Interviewer: The target is a nucleotidyltransferase domain-containing protein from Caldithrix abyssi.

Target sequence: MPAGYRDRIIKIIREIIPDPQLKIILYGSRARGDAHATSDFDIAIDLSEKIPARFISRIKEKLENSDIPYKVDIVDLNGISEELKQRIIREGKLW

Starting nanobody, numbered sequentially along the chain: QVQLQESGGGLVQPGGSLRLSCAASGSISSDYNVGWYRQAPGKQREPVAISLSDGGTLYAEPVKGRFTISRDNAQNKVYLQMNSLKPEDTAVYYCWLLEKRTGAVSWGQGTQVTVSS

Predicted structure:
């Protein structure tokens, strides 16, 4: 079984949002390829419509309480500024 | 593999109540998340409610205070009590179950709920 941080992050997200149409997108320094060993994971998720805020909050809580030794930032692609959305579209990689 | 079957849908007037049931067949551990999604005609499927294995519950904003998810682990059943129903609650309701150890997700076939006078 692969045991990577990518797979663990995806598992936590899908435990709350199991919809197969959910897109999970890595962006920021790890997507650009200029990350440090200690860099955050910047993650955007997209279900075509805005995700209920409490679902997002629960995902953040589970990531914080997990054994993942990095900060994982989660945003809803459909709940952020247009500027950030365009940056994520430009540099993001589908997980 | 767990198979899920919903029941309890139907036609109801605004302000009415329905209780959806989701029966899981097969052997499952008690360490599972379970929930309900709905899909209205011409719209994307949306989350409605989730019951987490740790006892937590979450609800989408339009249904909070009106819908209640519950589970009966002894019978492997999940319920969605829907009160104060509105026409915008009209949708096919799907239950889903995620086994946390394996990550396996099962979906039901859906049950129609129609809220109309």
């Amino acid at each position: 079984m692969p045991a990577g941080y990518r797979d663990r992050i995806i598992k936590i997200i899908r435990e709350i949002i199991p919809d197969p149409q959910l897109k999970i997108i890595l962006y920021g320094s790890r997507a650009r390829g200029d990350a440090h060993a200690t860099s955050d994971f910047d993650i955007a998720i997209d279900l075509s419509e805005k995700i209920p805020a409490r679902f997002i909050s629960r995902i953040k809580e589970k990531l914080e309480n997990s054994d993942i030794p990095y900060k994982v930032d989660i945003v809803d692609l459909n709940g952020i500024s247009e500027e950030l959305k365009q940056r994520i579209i430009r540099e993001g990689k589908l997980w | 593999q767990v198979q899920l079957q919903e029941s309890g849908g139907g036609l109801v007037q605004p302000g009415g109540s329905l209780r959806l049931s989701c029966a899981a067949s097969g052997s499952i551990s008690s360490d599972y998340n379970v929930g309900w999604y709905r899909q209205a005609p011409g719209k994307q499927r949306e989350p409605v409610a989730i019951s987490l294995s740790d006892g937590g519950t979450l609800y989408a904003e339009p249904v909070k205070g009106r819908f209640t998810i519950s589970r009966d682990n002894a019978q492997n059943k999940v319920y969605l009590q829907m009160n104060s129903l509105k026409p915008e609650d009209t949708a096919v309701y799907y239950c889903w179950l995620l086994e946390k150890r394996t990550g396996a997700v099962s979906w039901g076939q859906g049950t129609q709920v129609t809220v109309s006078s």

Designer: Every structure and every effect on binding here comes from computation, not experiment.

Interviewer: Would the nanobody be predicted to bind better or worse after L52F+D54N?

Designer: Far worse. In the binder's CDR2, L52 rests against target I16 and R58, while D54 forms a salt bridge with that arginine. The mutant adds bulk and removes a negative charge, and the model can't place it reliably. Either change could be responsible.

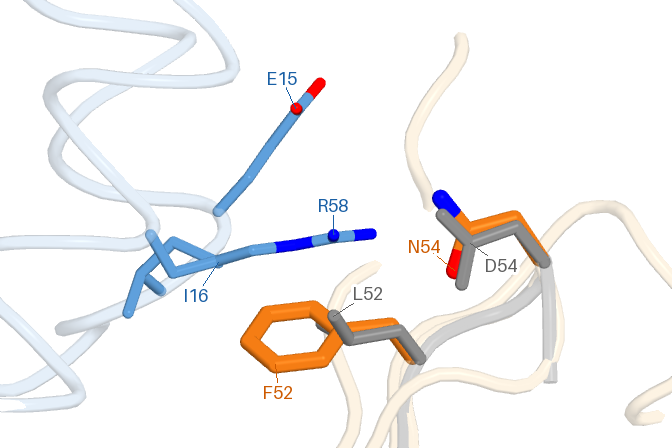
L52F+D54N laid onto the earlier pose, with old side chains in gray, new ones in orange, and target E15, I16 and R58 in blue. Dashes in these pictures mark polar contacts in a single prediction; the description keeps to bonds found in a majority of the models.

Interviewer: Consider L52P+D54R. Does it raise, lower or preserve predicted binding?

Designer: It lowers it sharply, leaving no dependable pose. Proline constrains the binder's backbone, and arginine puts a positive charge where aspartate pairs with target R58. Both are plausible liabilities.

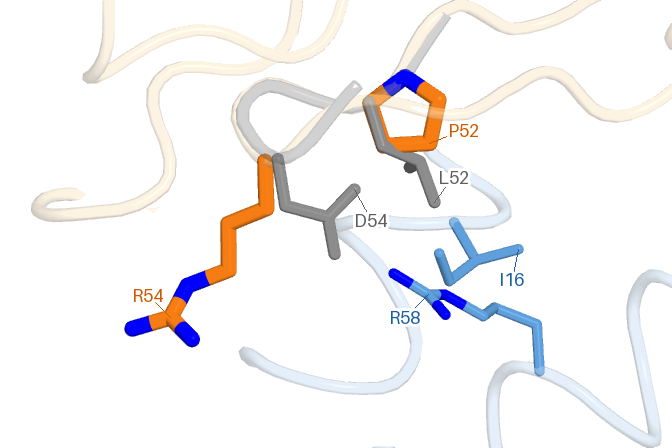
L52P+D54R overlaid on the earlier pose, beside target I16 and R58.

Interviewer: Does N33D+K100D strengthen binding in the model?

Designer: No, predicted binding gets much weaker, and the placement is uncertain. Binder N33, in CDR1, hydrogen-bonds to the backbone of target E15. Binder K100, in CDR3, makes a backbone hydrogen bond to target K11 and lies near the like-charged K62. An acid might seem to suit those lysines, but two new acids near E15 may be repelled.

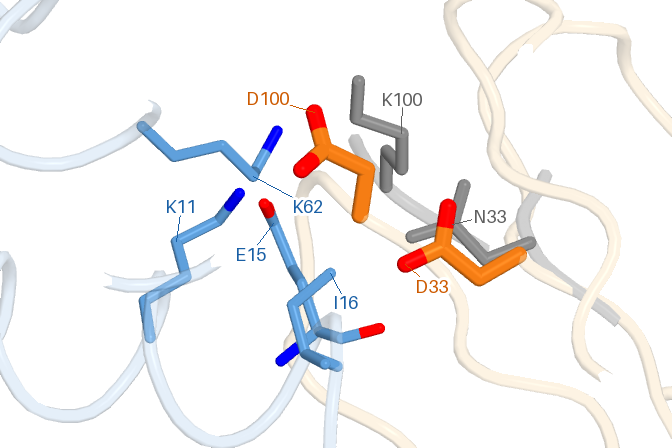
N33D+K100D on the earlier pose, with target K11, E15, I16 and K62.

Interviewer: I only have budget for mutants expected to improve binding. Does L98S qualify?

Designer: It doesn't; predicted binding falls steeply. Binder L98, in CDR3, lies against target E15. With the small, polar serine, no convincing complex emerges, which suggests that leucine's nonpolar bulk helps seat this design.

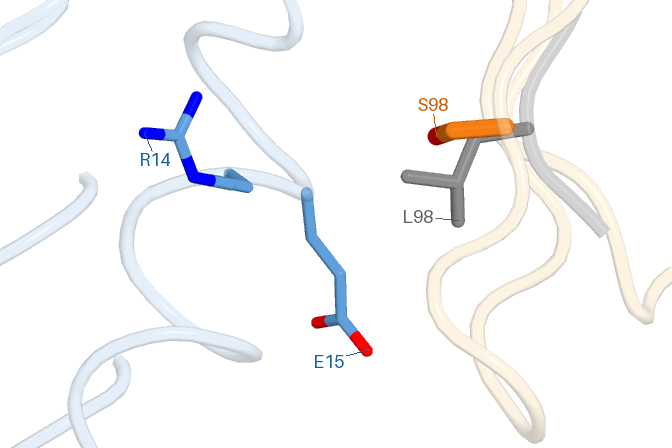
L98S superimposed on the earlier pose, near target R14 and E15.

Interviewer: Is D54Q+L98W a predicted upgrade over the best design so far?

Designer: No, it's a large downgrade, with no trustworthy pose. Glutamine can't keep the binder's salt bridge to target R58, and tryptophan may be too bulky where leucine meets target E15. I can't separate the two effects.

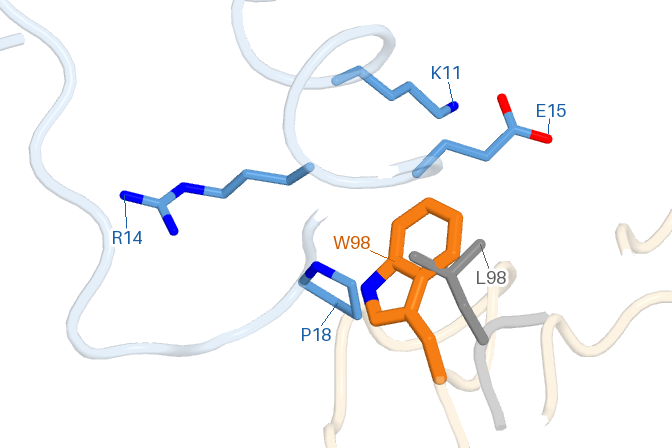
L98W shown with target K11, R14, E15 and P18.

Interviewer: Should binding be better or worse after L52I alone?

Designer: Far worse, the prediction says, and the docking becomes unreliable. Isoleucine is as large and hydrophobic as leucine but branches nearer the backbone. I infer that shape matters where the binder meets target I16 and R58, which would also fit the phenylalanine and proline mutants.

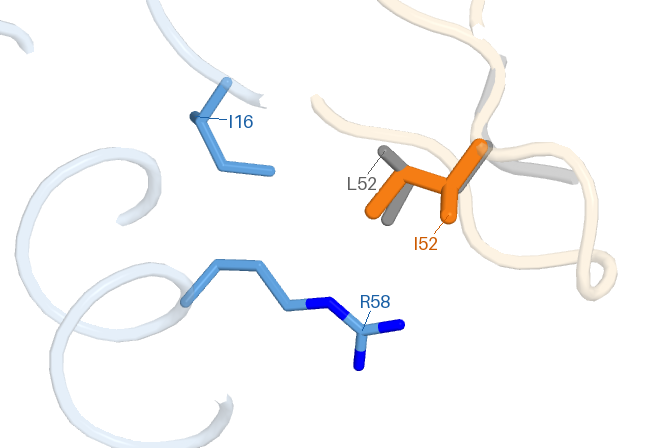
L52I laid onto the earlier pose, next to target I16 and R58.

Interviewer: Consider I50T+D54S. What happens to predicted binding?

Designer: It drops a long way. Binder I50, in CDR2, covers a hydrophobic patch formed by target I16 and F55. Threonine is smaller and more polar, while serine gives up the charge facing target R58. Without a credible pose, I can't apportion the loss.

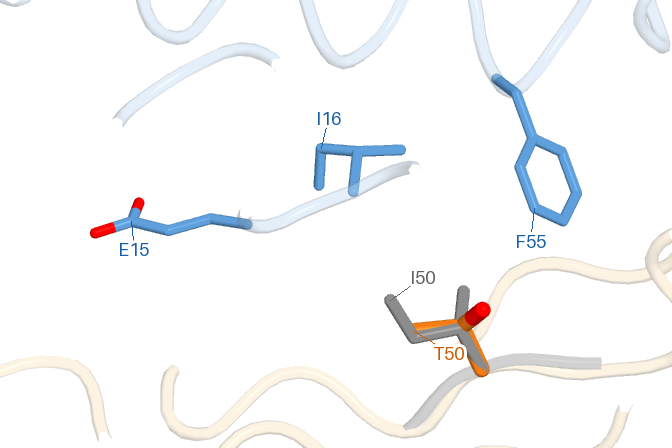
I50T on the earlier pose, with target E15, I16 and F55.

Interviewer: Does L58F+L98Y strengthen the computed binding?

Designer: No, it gets much weaker. Binder L58, in CDR2, sits against target F55 and R58, and binder L98 against target E15. Aromatic rings might crowd either spot, but the mutant's position is too uncertain to show that.

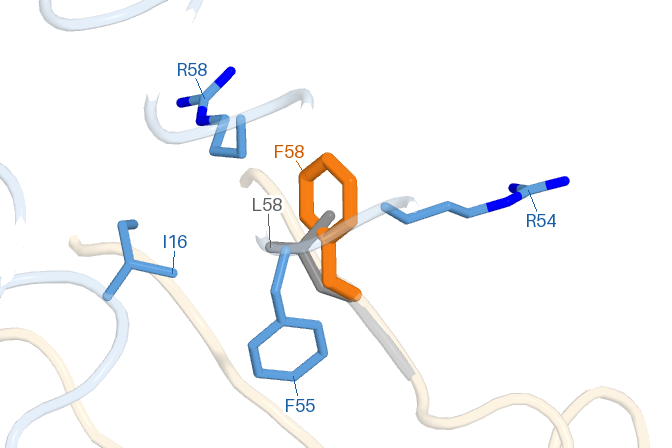
L58F overlaid on the earlier pose, among target I16, R54, F55 and R58.

Interviewer: Does L52I+D54Y earn a place in my budget?

Designer: It doesn't; predicted binding goes far down, again without a reliable pose. L52I does that by itself, so we learn only that tyrosine, replacing the binder's salt bridge to target R58, doesn't rescue it.

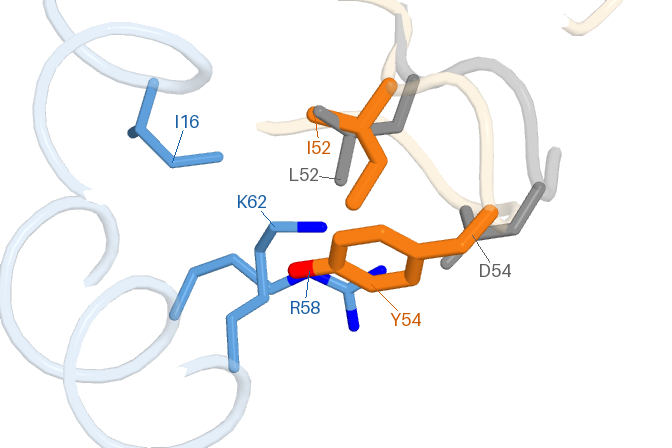
L52I+D54Y placed on the earlier pose, with target I16, R58 and K62.

Interviewer: Is I50G+G103Y an upgrade in the model?

Designer: Yes, it's a predicted upgrade, and becomes the best design so far. Binder G103, in CDR3, has no consistent contact, whereas tyrosine lies against target K11 and E15 and hydrogen-bonds to E15. Its ring can cover the nonpolar stems of charged side chains while its hydroxyl offers a polar partner.

Meanwhile, binder G50 loses target I16 and only grazes F55. Binder P47 gains contact with target L47, and binder L98 loses E15. The tyrosine plausibly outweighs the losses, though the mutations aren't separated here.

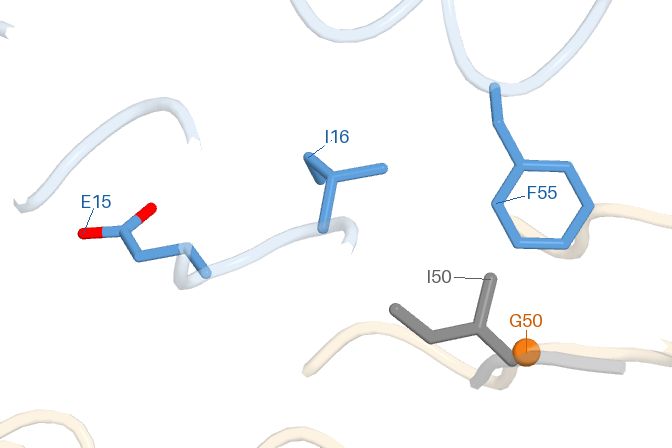
I50G shown with target E15, I16 and F55.

Interviewer: From there, would G50I+K100L be expected to bind better or worse?

Designer: Better, and both mutations carry forward alongside Y103. Restoring binder I50 recovers the packing against target I16 and F55. Binder L100 removes a positive charge near target K62 and leans on E15. Either could supply the gain.

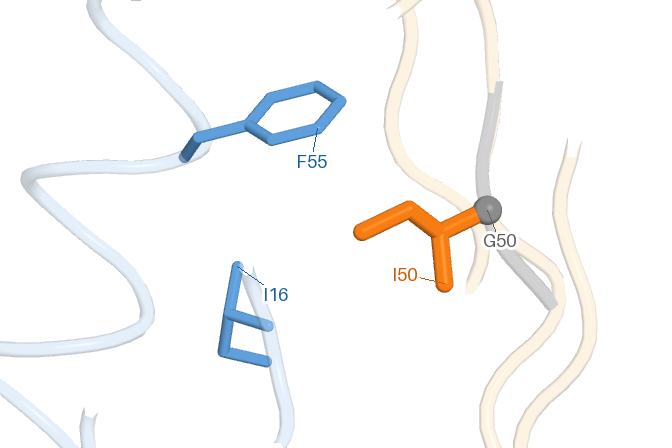
G50I beside target I16 and F55.

Interviewer: Consider G56N+Y103R. Does it raise, lower or preserve computed binding?

Designer: It lowers it, and the nanobody adopts a different pose. Binder G56, in CDR2, only brushes target R58, while N56 meets target I89. Binder R103 abandons the tyrosine's contacts with target K11 and E15 and hydrogen-bonds to the backbone of target L47. These contacts belong to a rearranged complex, so they say little about local fit. We keep G56 and Y103.

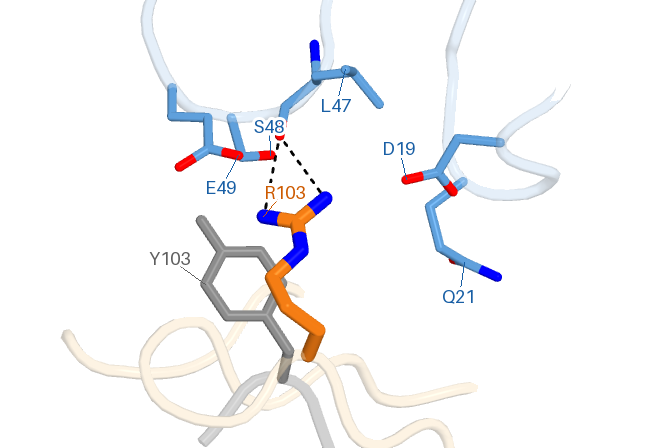
Y103R, with the old binder laid onto the new pose, near target D19, Q21, L47, S48 and E49.

Interviewer: Does L58D strengthen predicted binding?

Designer: Yes, it does, giving a new best design so far. Like leucine, binder D58 touches target F55 and R58, but it also reaches target R54 and forms salt bridges with both arginines. Binder D54 gains a salt bridge to target K62 as well. This single mutation suggests that the positive face of that helix rewards a well-placed acid.

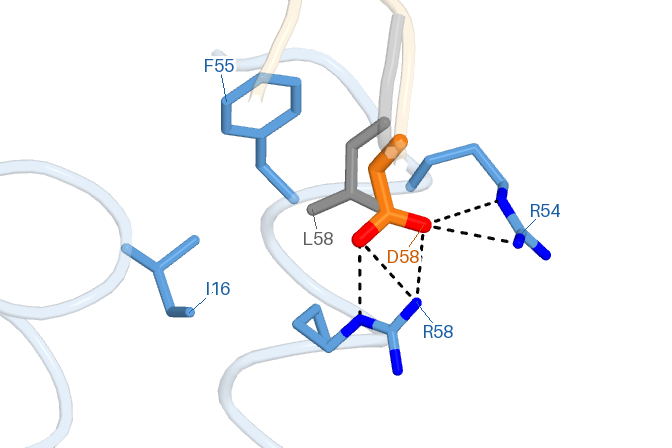
L58D among target I16, R54, F55 and R58.

Interviewer: On the same budget, does D58N qualify?

Designer: It doesn't; predicted binding goes down heavily, and the pose becomes doubtful. Asparagine is nearly aspartate's size but can't form salt bridges with target R54 and R58, which points to charge. Leucine holds a pose without any charge, perhaps through hydrophobic packing that asparagine also lacks.

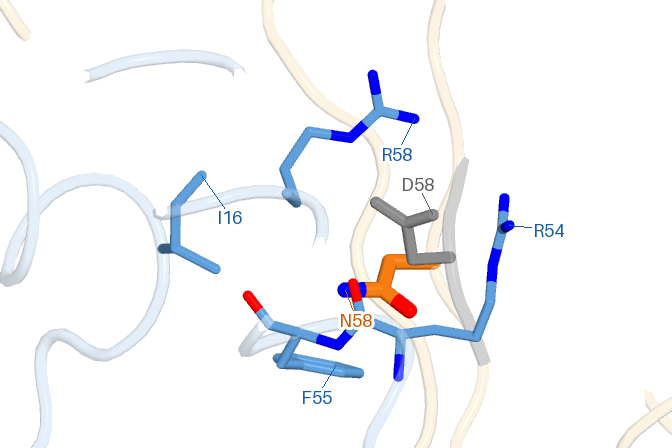
D58N laid onto the earlier pose, with target I16, R54, F55 and R58.

Interviewer: Is I50V+D58Q a predicted upgrade over the best design so far?

Designer: No, it's a major downgrade, with no secure placement. Valine trims the binder side chain facing target I16 and F55, and glutamine removes the charge pairing with target R54 and R58. D58N makes the lost charge a reasonable suspect, but valine's share is unknown.

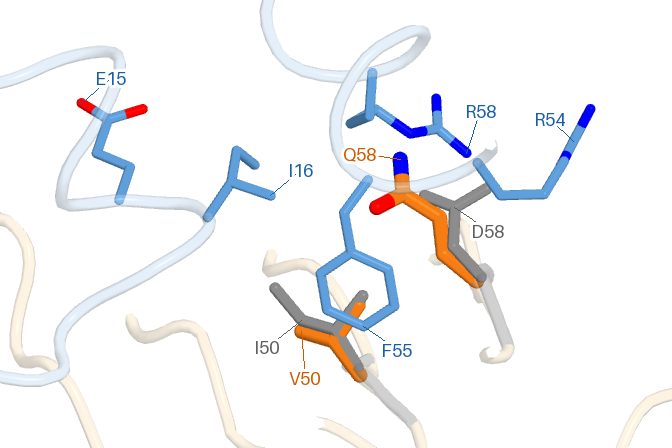
I50V+D58Q on the earlier pose, near target E15, I16, R54, F55 and R58.

Interviewer: Would the nanobody bind better or worse after D58L+Y103G?

Designer: Far worse, by prediction. Binder L58 still touches target R54, F55 and R58, but the salt bridges disappear, and G103 loses the tyrosine's hold on target K11 and E15. Binder D54 also lets go of target K62, and binder W107 of target D19. This is the starting sequence plus K100L, so that mutation alone doesn't account for the overall gain.

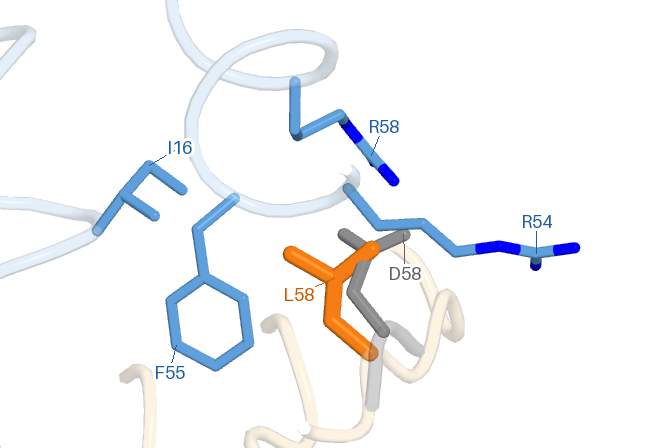
D58L with target I16, R54, F55 and R58.

Interviewer: Consider I50T+V105I. Does it raise, lower or preserve expected binding?

Designer: It lowers it greatly, and the model finds no reliable arrangement. Threonine brings a hydroxyl to the hydrophobic patch at target I16 and F55, while isoleucine enlarges binder V105, which rests on target P18 from CDR3. Since an improved mutant carries glycine at binder position 50, lost bulk there isn't a sufficient explanation.

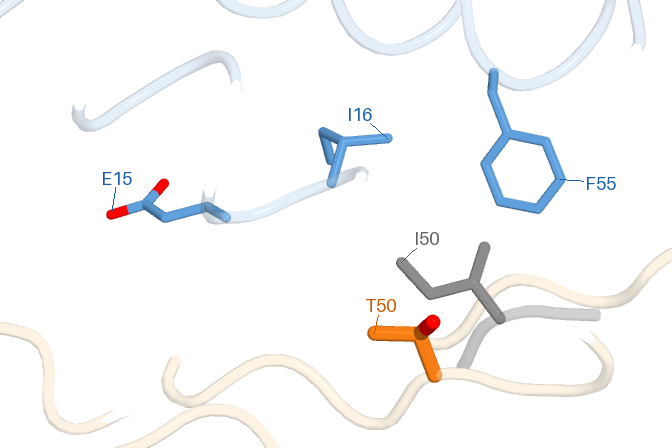
I50T shown with target E15, I16 and F55.

Interviewer: Which design comes out best overall?

Designer: The one carrying L58D+K100L+G103Y relative to the start. It is predicted to bind far better, with a confidently modelled interface.

Its sequence is: QVQLQESGGGLVQPGGSLRLSCAASGSISSDYNVGWYRQAPGKQREPVAISLSDGGTDYAEPVKGRFTISRDNAQNKVYLQMNSLKPEDTAVYYCWLLELRTYAVSWGQGTQVTVSS

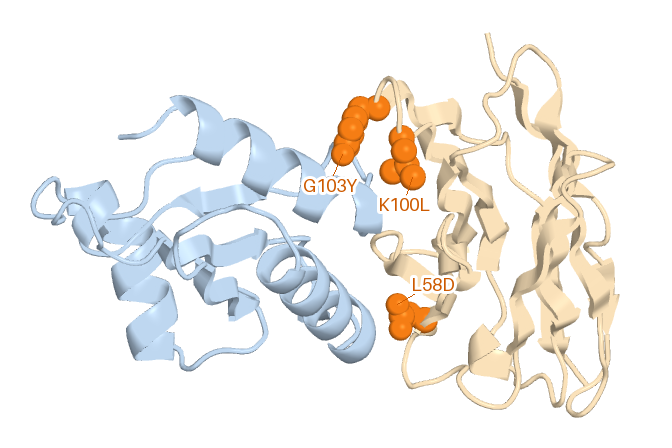
The whole final complex, with the target in pale blue, the binder in pale orange, and side chains that differ from the start as orange spheres.

Interviewer: What does this target want from a binder?

Designer: The predictions favor acids facing its basic helix. Binder D58 pairs with target R54 and R58, and has the clearest support from single mutations. Binder D54 pairs with target K62 in the final model. Beside them, the favored residues are aliphatic: binder I50 over target I16 and F55, and binder L52 against target R58.

Around target K11 and E15, the predictions favor nonpolar cover with some hydrogen bonding, from binder Y103, L98, L100 and N33, though the individual contributions of Y103 and L100 aren't isolated.

The target's loops carry the rest. Binder W96, V105 and W107 surround target P18; binder Y37 and R45 meet target D19, the arginine through a salt bridge; and binder P47, A60 and E61 touch target P52. Of these, only V105 is mutated, and never alone.

The predictions argue most directly against neutralizing binder D58 with an amide, swapping L52 for isoleucine, or shrinking L98 to serine. Replacing D54, adding acids near target E15, and putting aromatics at binder 52, 58 or 98 also look unfavorable, but that evidence comes only from paired mutations.